Side-chain changes in a nanobody directed at an ACT domain-containing protein

The target is an ACT domain-containing protein from an Alphaproteobacteria bacterium. The site considered here combines β-strand surface with an adjoining helical stretch, and it presents both hydrophobic and charged side chains.

Target sequence: MSQFAATVADDNSPATSCFFVHARAEAGVIPRVLELFAKRGLVPTAWRSATSGPDHAMLTIDIRMRGLGSEATDYIAACLRQIVNVEAVLTTQVNATG

The binder is a nanobody (VHH) of 119 residues, numbered sequentially along the chain rather than by an antibody convention.

Starting sequence: QVQLVESGGGLVQAGGSLRLSCTASGRTSSITILAWFRQAPGKEREFLATVKVSNGYKYYMDSVKGRFTISRDKGKNTVYLQMDSLKPEDTAVYYCTALDPKDRRKQYWGQGTQVTVSS

Here is the predicted structure of the unmutated complex.
């Protein structure tokens, strides 16, 4: 009796991807950033945003996402950089073992 | 390509000051953002401060605002982090990073410099 081995994709990688988004503080930025995650069925593990700078014209968004590989992290960062009013996206990955 | 080298770390007593440097070499003309991160033992890497190359705009996380100052020396392709009123919780490896938008997948990191704040 053969058993089809269920290939379990382990999306629970111990790595956490961190996205740090610098943008102009325009109302549409936050929804567009969230949409990129939602389209992929992703719920950020942590989210923090704040305005800063002269007249609170700048927006910084710190996003944490567990379970992304480095390729997916880079791809999402590239997509984020294309959003109107997003000026920079920095990333890092944190390994649980590291 | 860009290489980043941090320096200036060391041991300092609480309340003291330290100035970190990060020198960029290689193809630096396309860099748009320079930033400092840190990672304490057993903790996640944490964003601290950034400077936008085109206009000098600076941003700081609340945990360091008022105590840390990021600055640049254009002539030496060097970014600094002046750290004042240091606390034991500031003990970490401090990393410099640079963003080059010509390669949207390229974000460069230095090797880090250790800062240890004793009580």
């Amino acid at each position: 009796m053969s058993q089809f081995a269920a290939t379990v994709a382990d999306d629970n990688s111990p790595a956490t991807s961190c996205f740090f988004v610098h943008a102009r503080a325009e109302a549409g930025v936050i929804p567009r950033v969230l949409e990129l995650f939602a389209k992929r069925g992703l719920v950020p593990t942590a989210w923090r945003s704040a305005t800063s700078g002269p007249d609170h014209a700048m927006l910084t968004i710190d996003i944490r996402m567990r379970g992304l590989g480095s390729e997916a992290t880079d791809y999402i960062a590239a997509c984020l950089r294309q959003i109107v009013n997003v000026e920079a996206v920095l990333t890092t990955q944190v390994n649980a073992t590291g | 390509q860009v290489q980043l080298v941090e320096s200036g770390g060391g041991l300092v007593q609480a309340g003291g000051s330290l100035r970190l440097s990060c020198t960029a070499s290689g193809r630096t003309s396309s860099i748009t953002i320079l930033a400092w991160f840190r990672q304490a033992p057993g903790k996640e890497r944490e964003f601290l401060a950034t400077v936008k190359v085109s206009n000098g705009y600076k941003y700081y996380m609340d945990s360091v605002k008022g105590r840390f100052t990021i600055s640049r020396d254009k002539g030496k392709n060097t970014v600094y982090l002046q750290m004042d009123s240091l606390k034991p919780e500031d003990t970490a490896v401090y990393y410099c990073t640079a963003l080059d938008p010509k390669d949207r997948r390229k974000q460069y990191w230095g090797q880090g410099t250790q800062v240890t704040v004793s009580s």

All structures here are models, and every stated effect on binding comes from a computed interface score rather than a measurement. Each variant carries a change to the incumbent, the best design up to that point, and is compared with it. The first incumbent is the starting design, which has no reliably modelled position on the target.

1. Y59R, in CDR2, leaves predicted binding about the same. An aromatic side chain gives way to a flexible, positively charged one, but the binder finds no dependable placement with either, so no contacts can be compared. The starting design remains the incumbent.

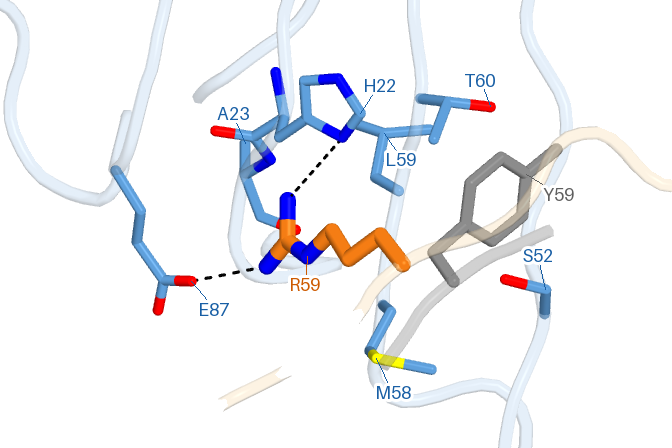
Y59R near the target's His22, Ala23, Met58 and Glu87, with the old side chain gray, the new one orange and target residues blue. These views use one predicted model apiece and draw its polar contacts as dashes; the text goes by what most predictions agree on, which may be fewer bonds.

2. R105W, in CDR3, is predicted to impair binding. Tryptophan removes a charge and adds a large, rigid ring system. Both models are too uncertain for contacts to explain the decline, and the binder keeps Arg105.

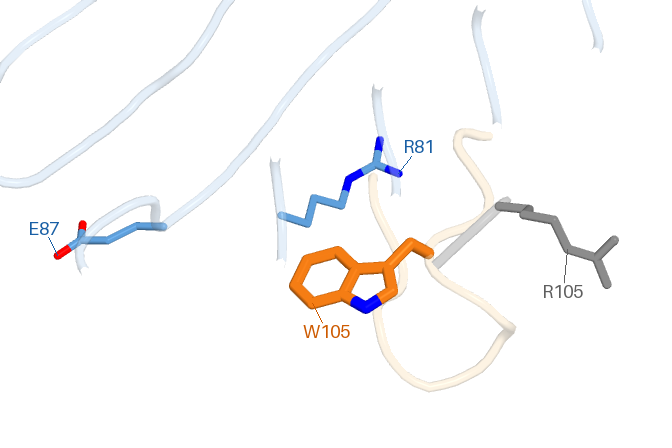
R105W with the target's Arg81 and Glu87, the old binder superimposed on the new pose.

3. With K52N, in CDR2, the score is essentially unchanged. The short, neutral amide of Asn52 forms a hydrogen bond to the target's Glu87, whereas the model with lysine has no settled pose. This bond brings no clear advantage, and the change is not adopted.

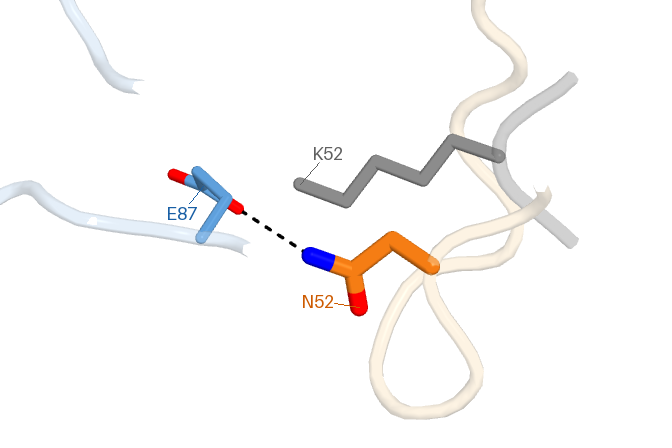
K52N beside the target's Glu87.

4. I33L, in CDR1, has no appreciable effect on predicted binding. The change moves the branch point of a hydrophobic side chain without altering its size. The binder's placement stays unresolved, and Ile33 is retained.

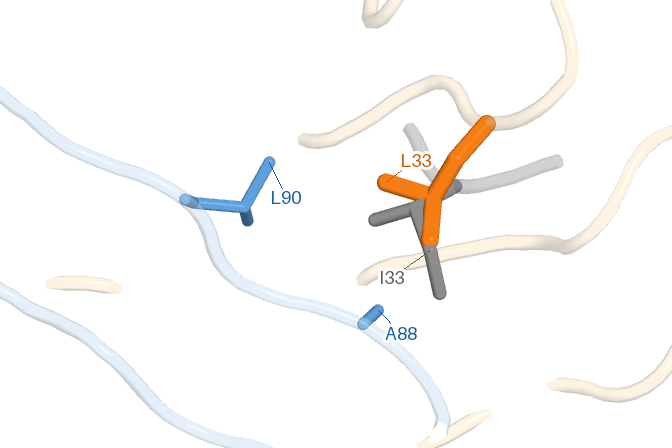
I33L with the target's Ala88 and Leu90.

5. L99M, in CDR3, is inferior by the score. Methionine is also hydrophobic, but it is unbranched and more flexible than leucine. Without a trustworthy pose for either design, the loss cannot be traced to a contact. Leu99 stays.

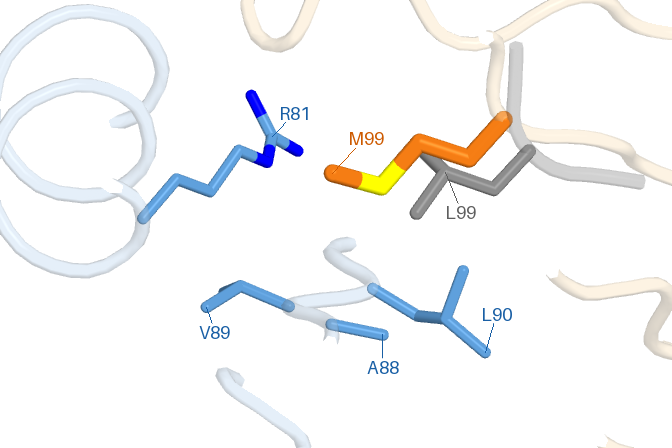
L99M with the target's Arg81, Ala88, Val89 and Leu90.

6. A35R, in CDR1, is predicted to impair binding. A long, charged side chain may be hard to accommodate in place of a methyl group, although the models are too uncertain to confirm this. The starting design is still the incumbent.

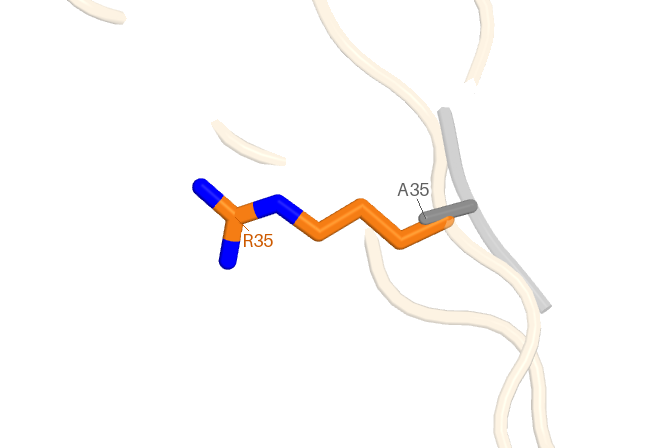
A35R, with the old binder superimposed on the new pose and no target residue near enough to draw.

7. Y57R, in CDR2, is predicted to improve binding greatly. Where the tyrosine design has no reliable placement, Arg57 now packs against the target's Glu87 and forms a salt bridge with it. The arginine also lies near the like-charged Arg24 of the target. Pairing with the acidic side chain, which tyrosine cannot do through charge, probably anchors the loop and outweighs any repulsion. This variant becomes the incumbent.

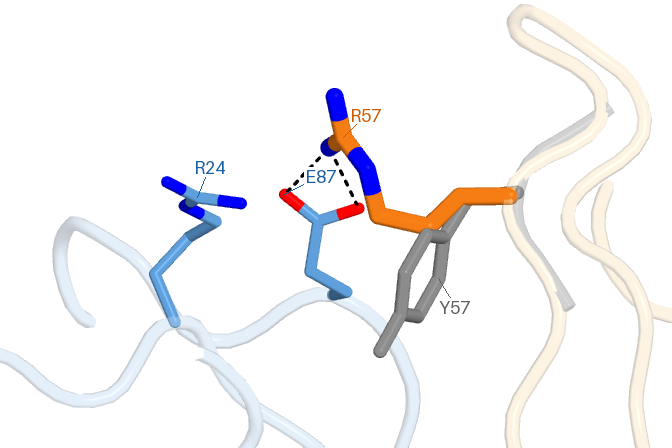
Y57R with the target's Arg24 and Glu87, the old binder superimposed on the new pose.

8. V53W, in CDR2, is superior by the score. Neither valine nor tryptophan touches the target consistently, and the differences appear elsewhere. The binder's Leu34 and Thr50 come to rest against the target's Leu90, while the binder's Ile33 and Phe47 leave that residue, and Ile33 also leaves the target's Ala88. The bulky ring therefore seems to act indirectly, perhaps by adjusting how the loops sit over this hydrophobic patch. The incumbent is now Y57R/V53W.

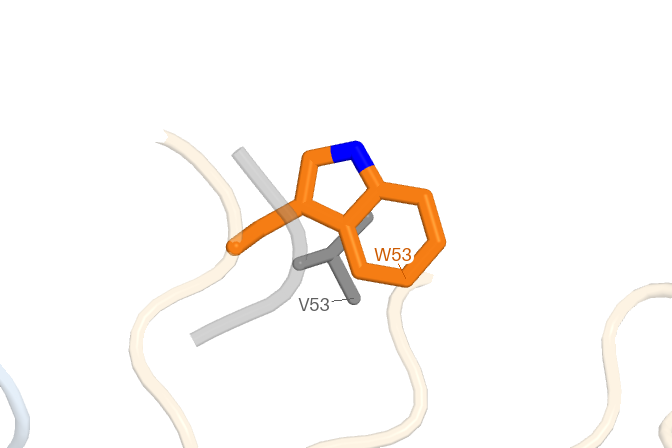
V53W, with no target residue near enough to draw.

9. R57K is predicted to impair binding. In the incumbent, Arg57 packs against the target's Met58 and Glu87 in addition to forming its salt bridge. Lysine preserves the bridge and avoids the close approach to the target's Arg24, but it loses the packing. The binder's Asn55 also gives up a hydrogen bond to Glu87, its Thr50 leaves the target's His22, and Ile33 displaces Leu34 on the target's Leu90. Positive charge appears to be only part of the requirement, with the broad, flat guanidinium group of arginine supplying useful surface. Arg57 is kept.

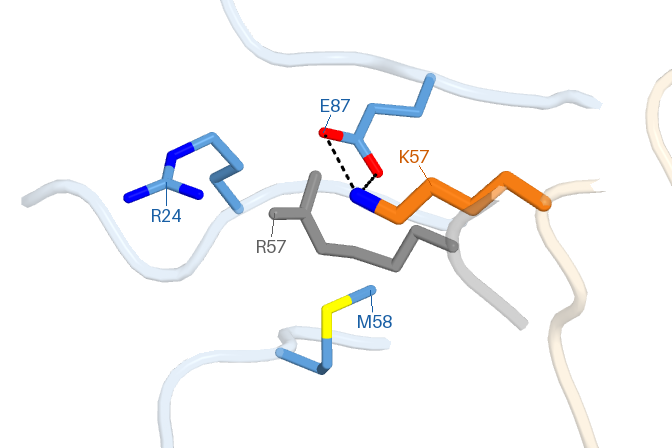
R57K with the target's Arg24, Met58 and Glu87.

10. L99I is inferior by the score. Leu99 lies against the target's Arg81, and isoleucine keeps that contact while also reaching the target's Leu90. Elsewhere, the binder's Lys52 gains a salt bridge to the target's Glu87 and Ile33 returns to the target's Ala88. However, Leu34 leaves Leu90, and Glu87 loses the hydrogen bond from Asn55 and the packing from Arg57. Since methionine also fares worse here, the particular shape of leucine seems to matter more than hydrophobicity alone. The incumbent stands.

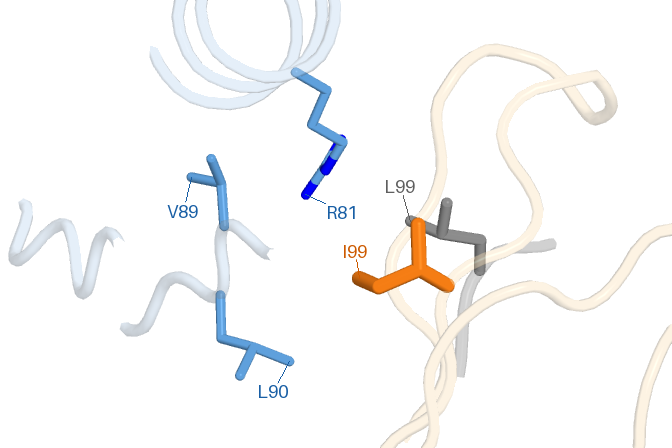
L99I with the target's Arg81, Val89 and Leu90.

11. R57T is predicted to impair binding severely. The short, neutral threonine only grazes the target's Met58, the interactions of arginine with the target's Glu87 disappear, and the binder shifts. Its Leu34, Ala35 and Thr50 all leave the target's Leu90. Renewed packing by Ile33 and a salt bridge from Lys52 to Glu87 do not compensate. The order of arginine, then lysine, then threonine suggests that both charge and packing count at this position. The change is discarded.

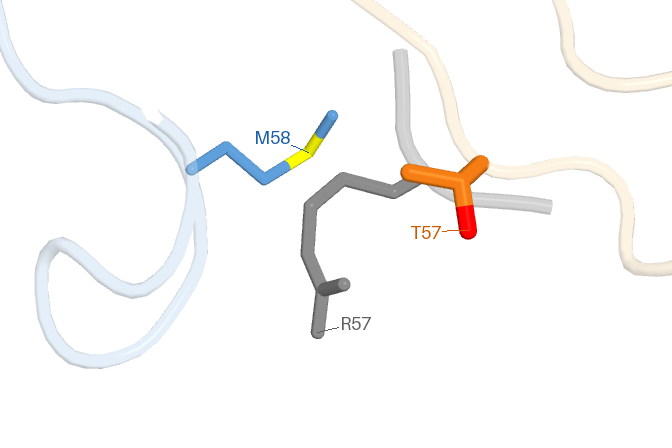
R57T with the target's Met58, the old binder superimposed on the new pose.

12. Y59K is far inferior by the score. In the incumbent, the binder's Tyr59 packs against the target's His22, Ala23 and Met58, and it forms hydrogen bonds to the Ala23 backbone and to Glu87. With lysine, the binder no longer has a dependable pose. A rigid ring bearing a hydroxyl group apparently fits here in a way that a flexible cation cannot, even with an acidic residue nearby. Y59R probably has little effect in the starting design because there is no settled interface to lose. Tyr59 is retained.

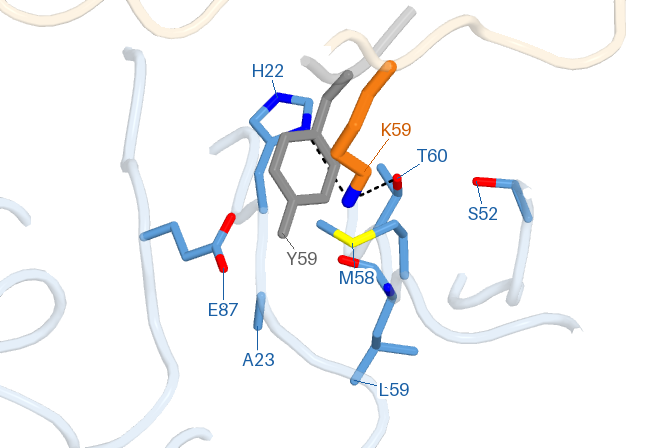
Y59K with the target's His22, Ala23, Met58 and Glu87.

13. K52V is predicted to improve binding. Lys52 packs against the target's Glu87 without forming a salt bridge in the incumbent, and valine preserves that packing. The contacts alone do not explain the gain. One possibility is that a compact, nonpolar side chain does the same job with less flexibility and without a second positive charge near Arg57. Asparagine, also short but polar, gives no benefit, though it is tested only in the starting design. The incumbent becomes Y57R/V53W/K52V.

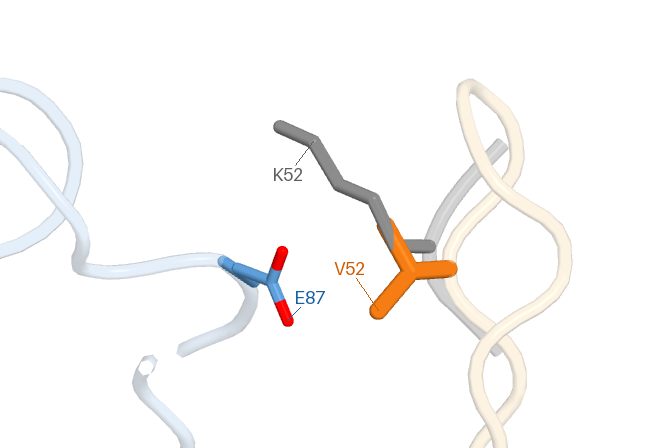
K52V beside the target's Glu87.

14. K102G, in CDR3, is inferior by the score. Neither residue makes a lasting contact with the target, yet the binder's Arg105 loses its packing against the target's Tyr75. Glycine allows more backbone freedom and may loosen the loop that presents Arg105 to the helix. Lys102 stays.

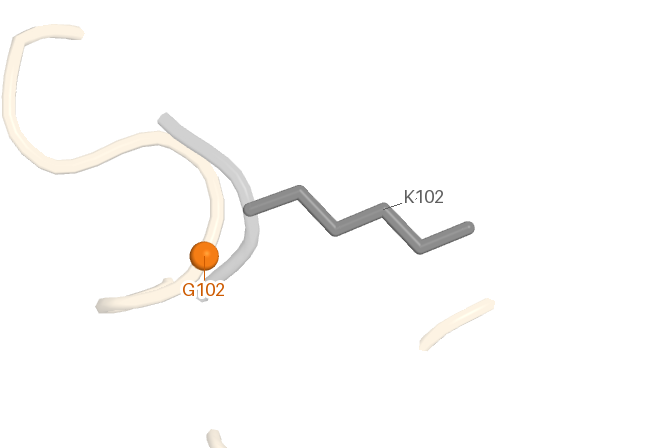
K102G, with no target residue near enough to draw.

15. S54G, in CDR2, makes little difference to predicted binding. Neither serine nor glycine engages the target steadily, and this part of the loop appears to tolerate the loss of a small side chain. The incumbent is unchanged.

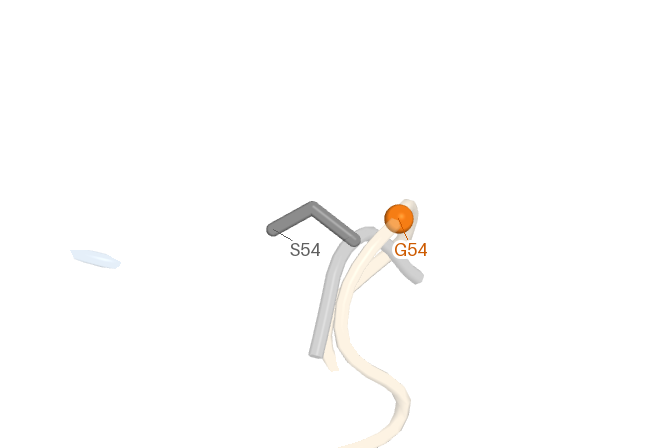
S54G, with no target residue near enough to draw.

16. D103E, in CDR3, is about level with the incumbent by the score. The acidic side chain grows by a methylene group but still finds no stable partner on the target. The change is not carried forward.

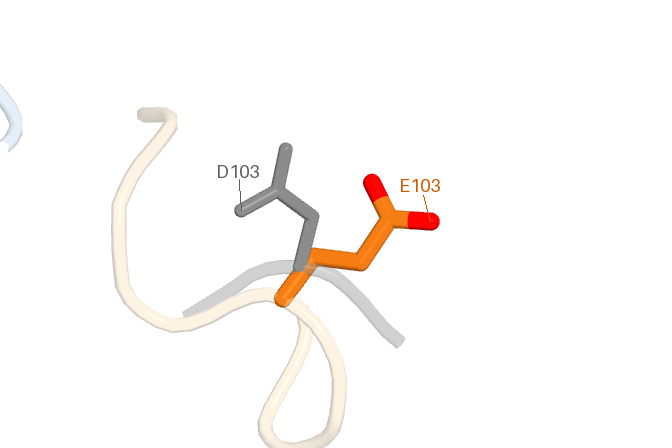
D103E, with no target residue near enough to draw.

The best design overall is Y57R/V53W/K52V. It is far superior to the starting design by the score, and its interface is predicted with confidence.

Final sequence: QVQLVESGGGLVQAGGSLRLSCTASGRTSSITILAWFRQAPGKEREFLATVVWSNGRKYYMDSVKGRFTISRDKGKNTVYLQMDSLKPEDTAVYYCTALDPKDRRKQYWGQGTQVTVSS

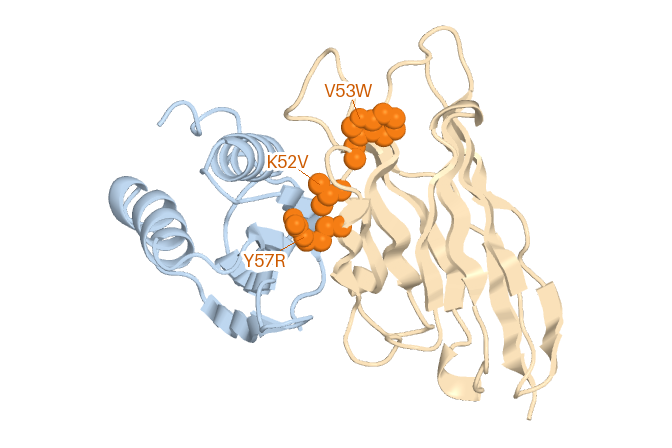
The final complex, with the target pale blue, the binder pale orange and the side chains that differ from the start as orange spheres.

The predictions favor a binder whose CDR2 gathers around the target's Glu87. Position 57 is best served by arginine, which combines a salt bridge with packing on the target's Arg24, Met58 and Glu87. Position 59 favors tyrosine, for its ring contacts and its hydrogen bonds to Glu87 and the Ala23 backbone. Asn55 adds a hydrogen bond to Glu87, and position 52 does well with a small, nonpolar valine. Tryptophan at position 53 seems to help without steady contact.

In the model, the neighboring strands are covered largely by hydrophobic side chains. The binder's Leu34, Ala35 and framework Phe37 meet the target's Leu90, while Phe37 and Phe47 cover the target's Phe20. Framework Arg45 and Trp109 lie against the target's Thr92, and Glu44 pairs with the target's Arg64. From CDR3, Gln107 forms hydrogen bonds to the target's Thr91, Leu99 and the Arg104 backbone engage the target's Arg81, and Arg105 lies along the target's helix at Asp74, Tyr75 and Ala78. Many of these binder positions are never varied, so their roles rest on the model alone.

The predictions argue against lysine or threonine at position 57, lysine at 59, methionine or isoleucine at 99, and glycine at 102. Arginine at 35 and tryptophan at 105 are also disfavored, though only in the poorly placed starting design. An added contact or salt bridge does not appear to be worth having if it disturbs the arrangement around the target's Glu87 and Leu90.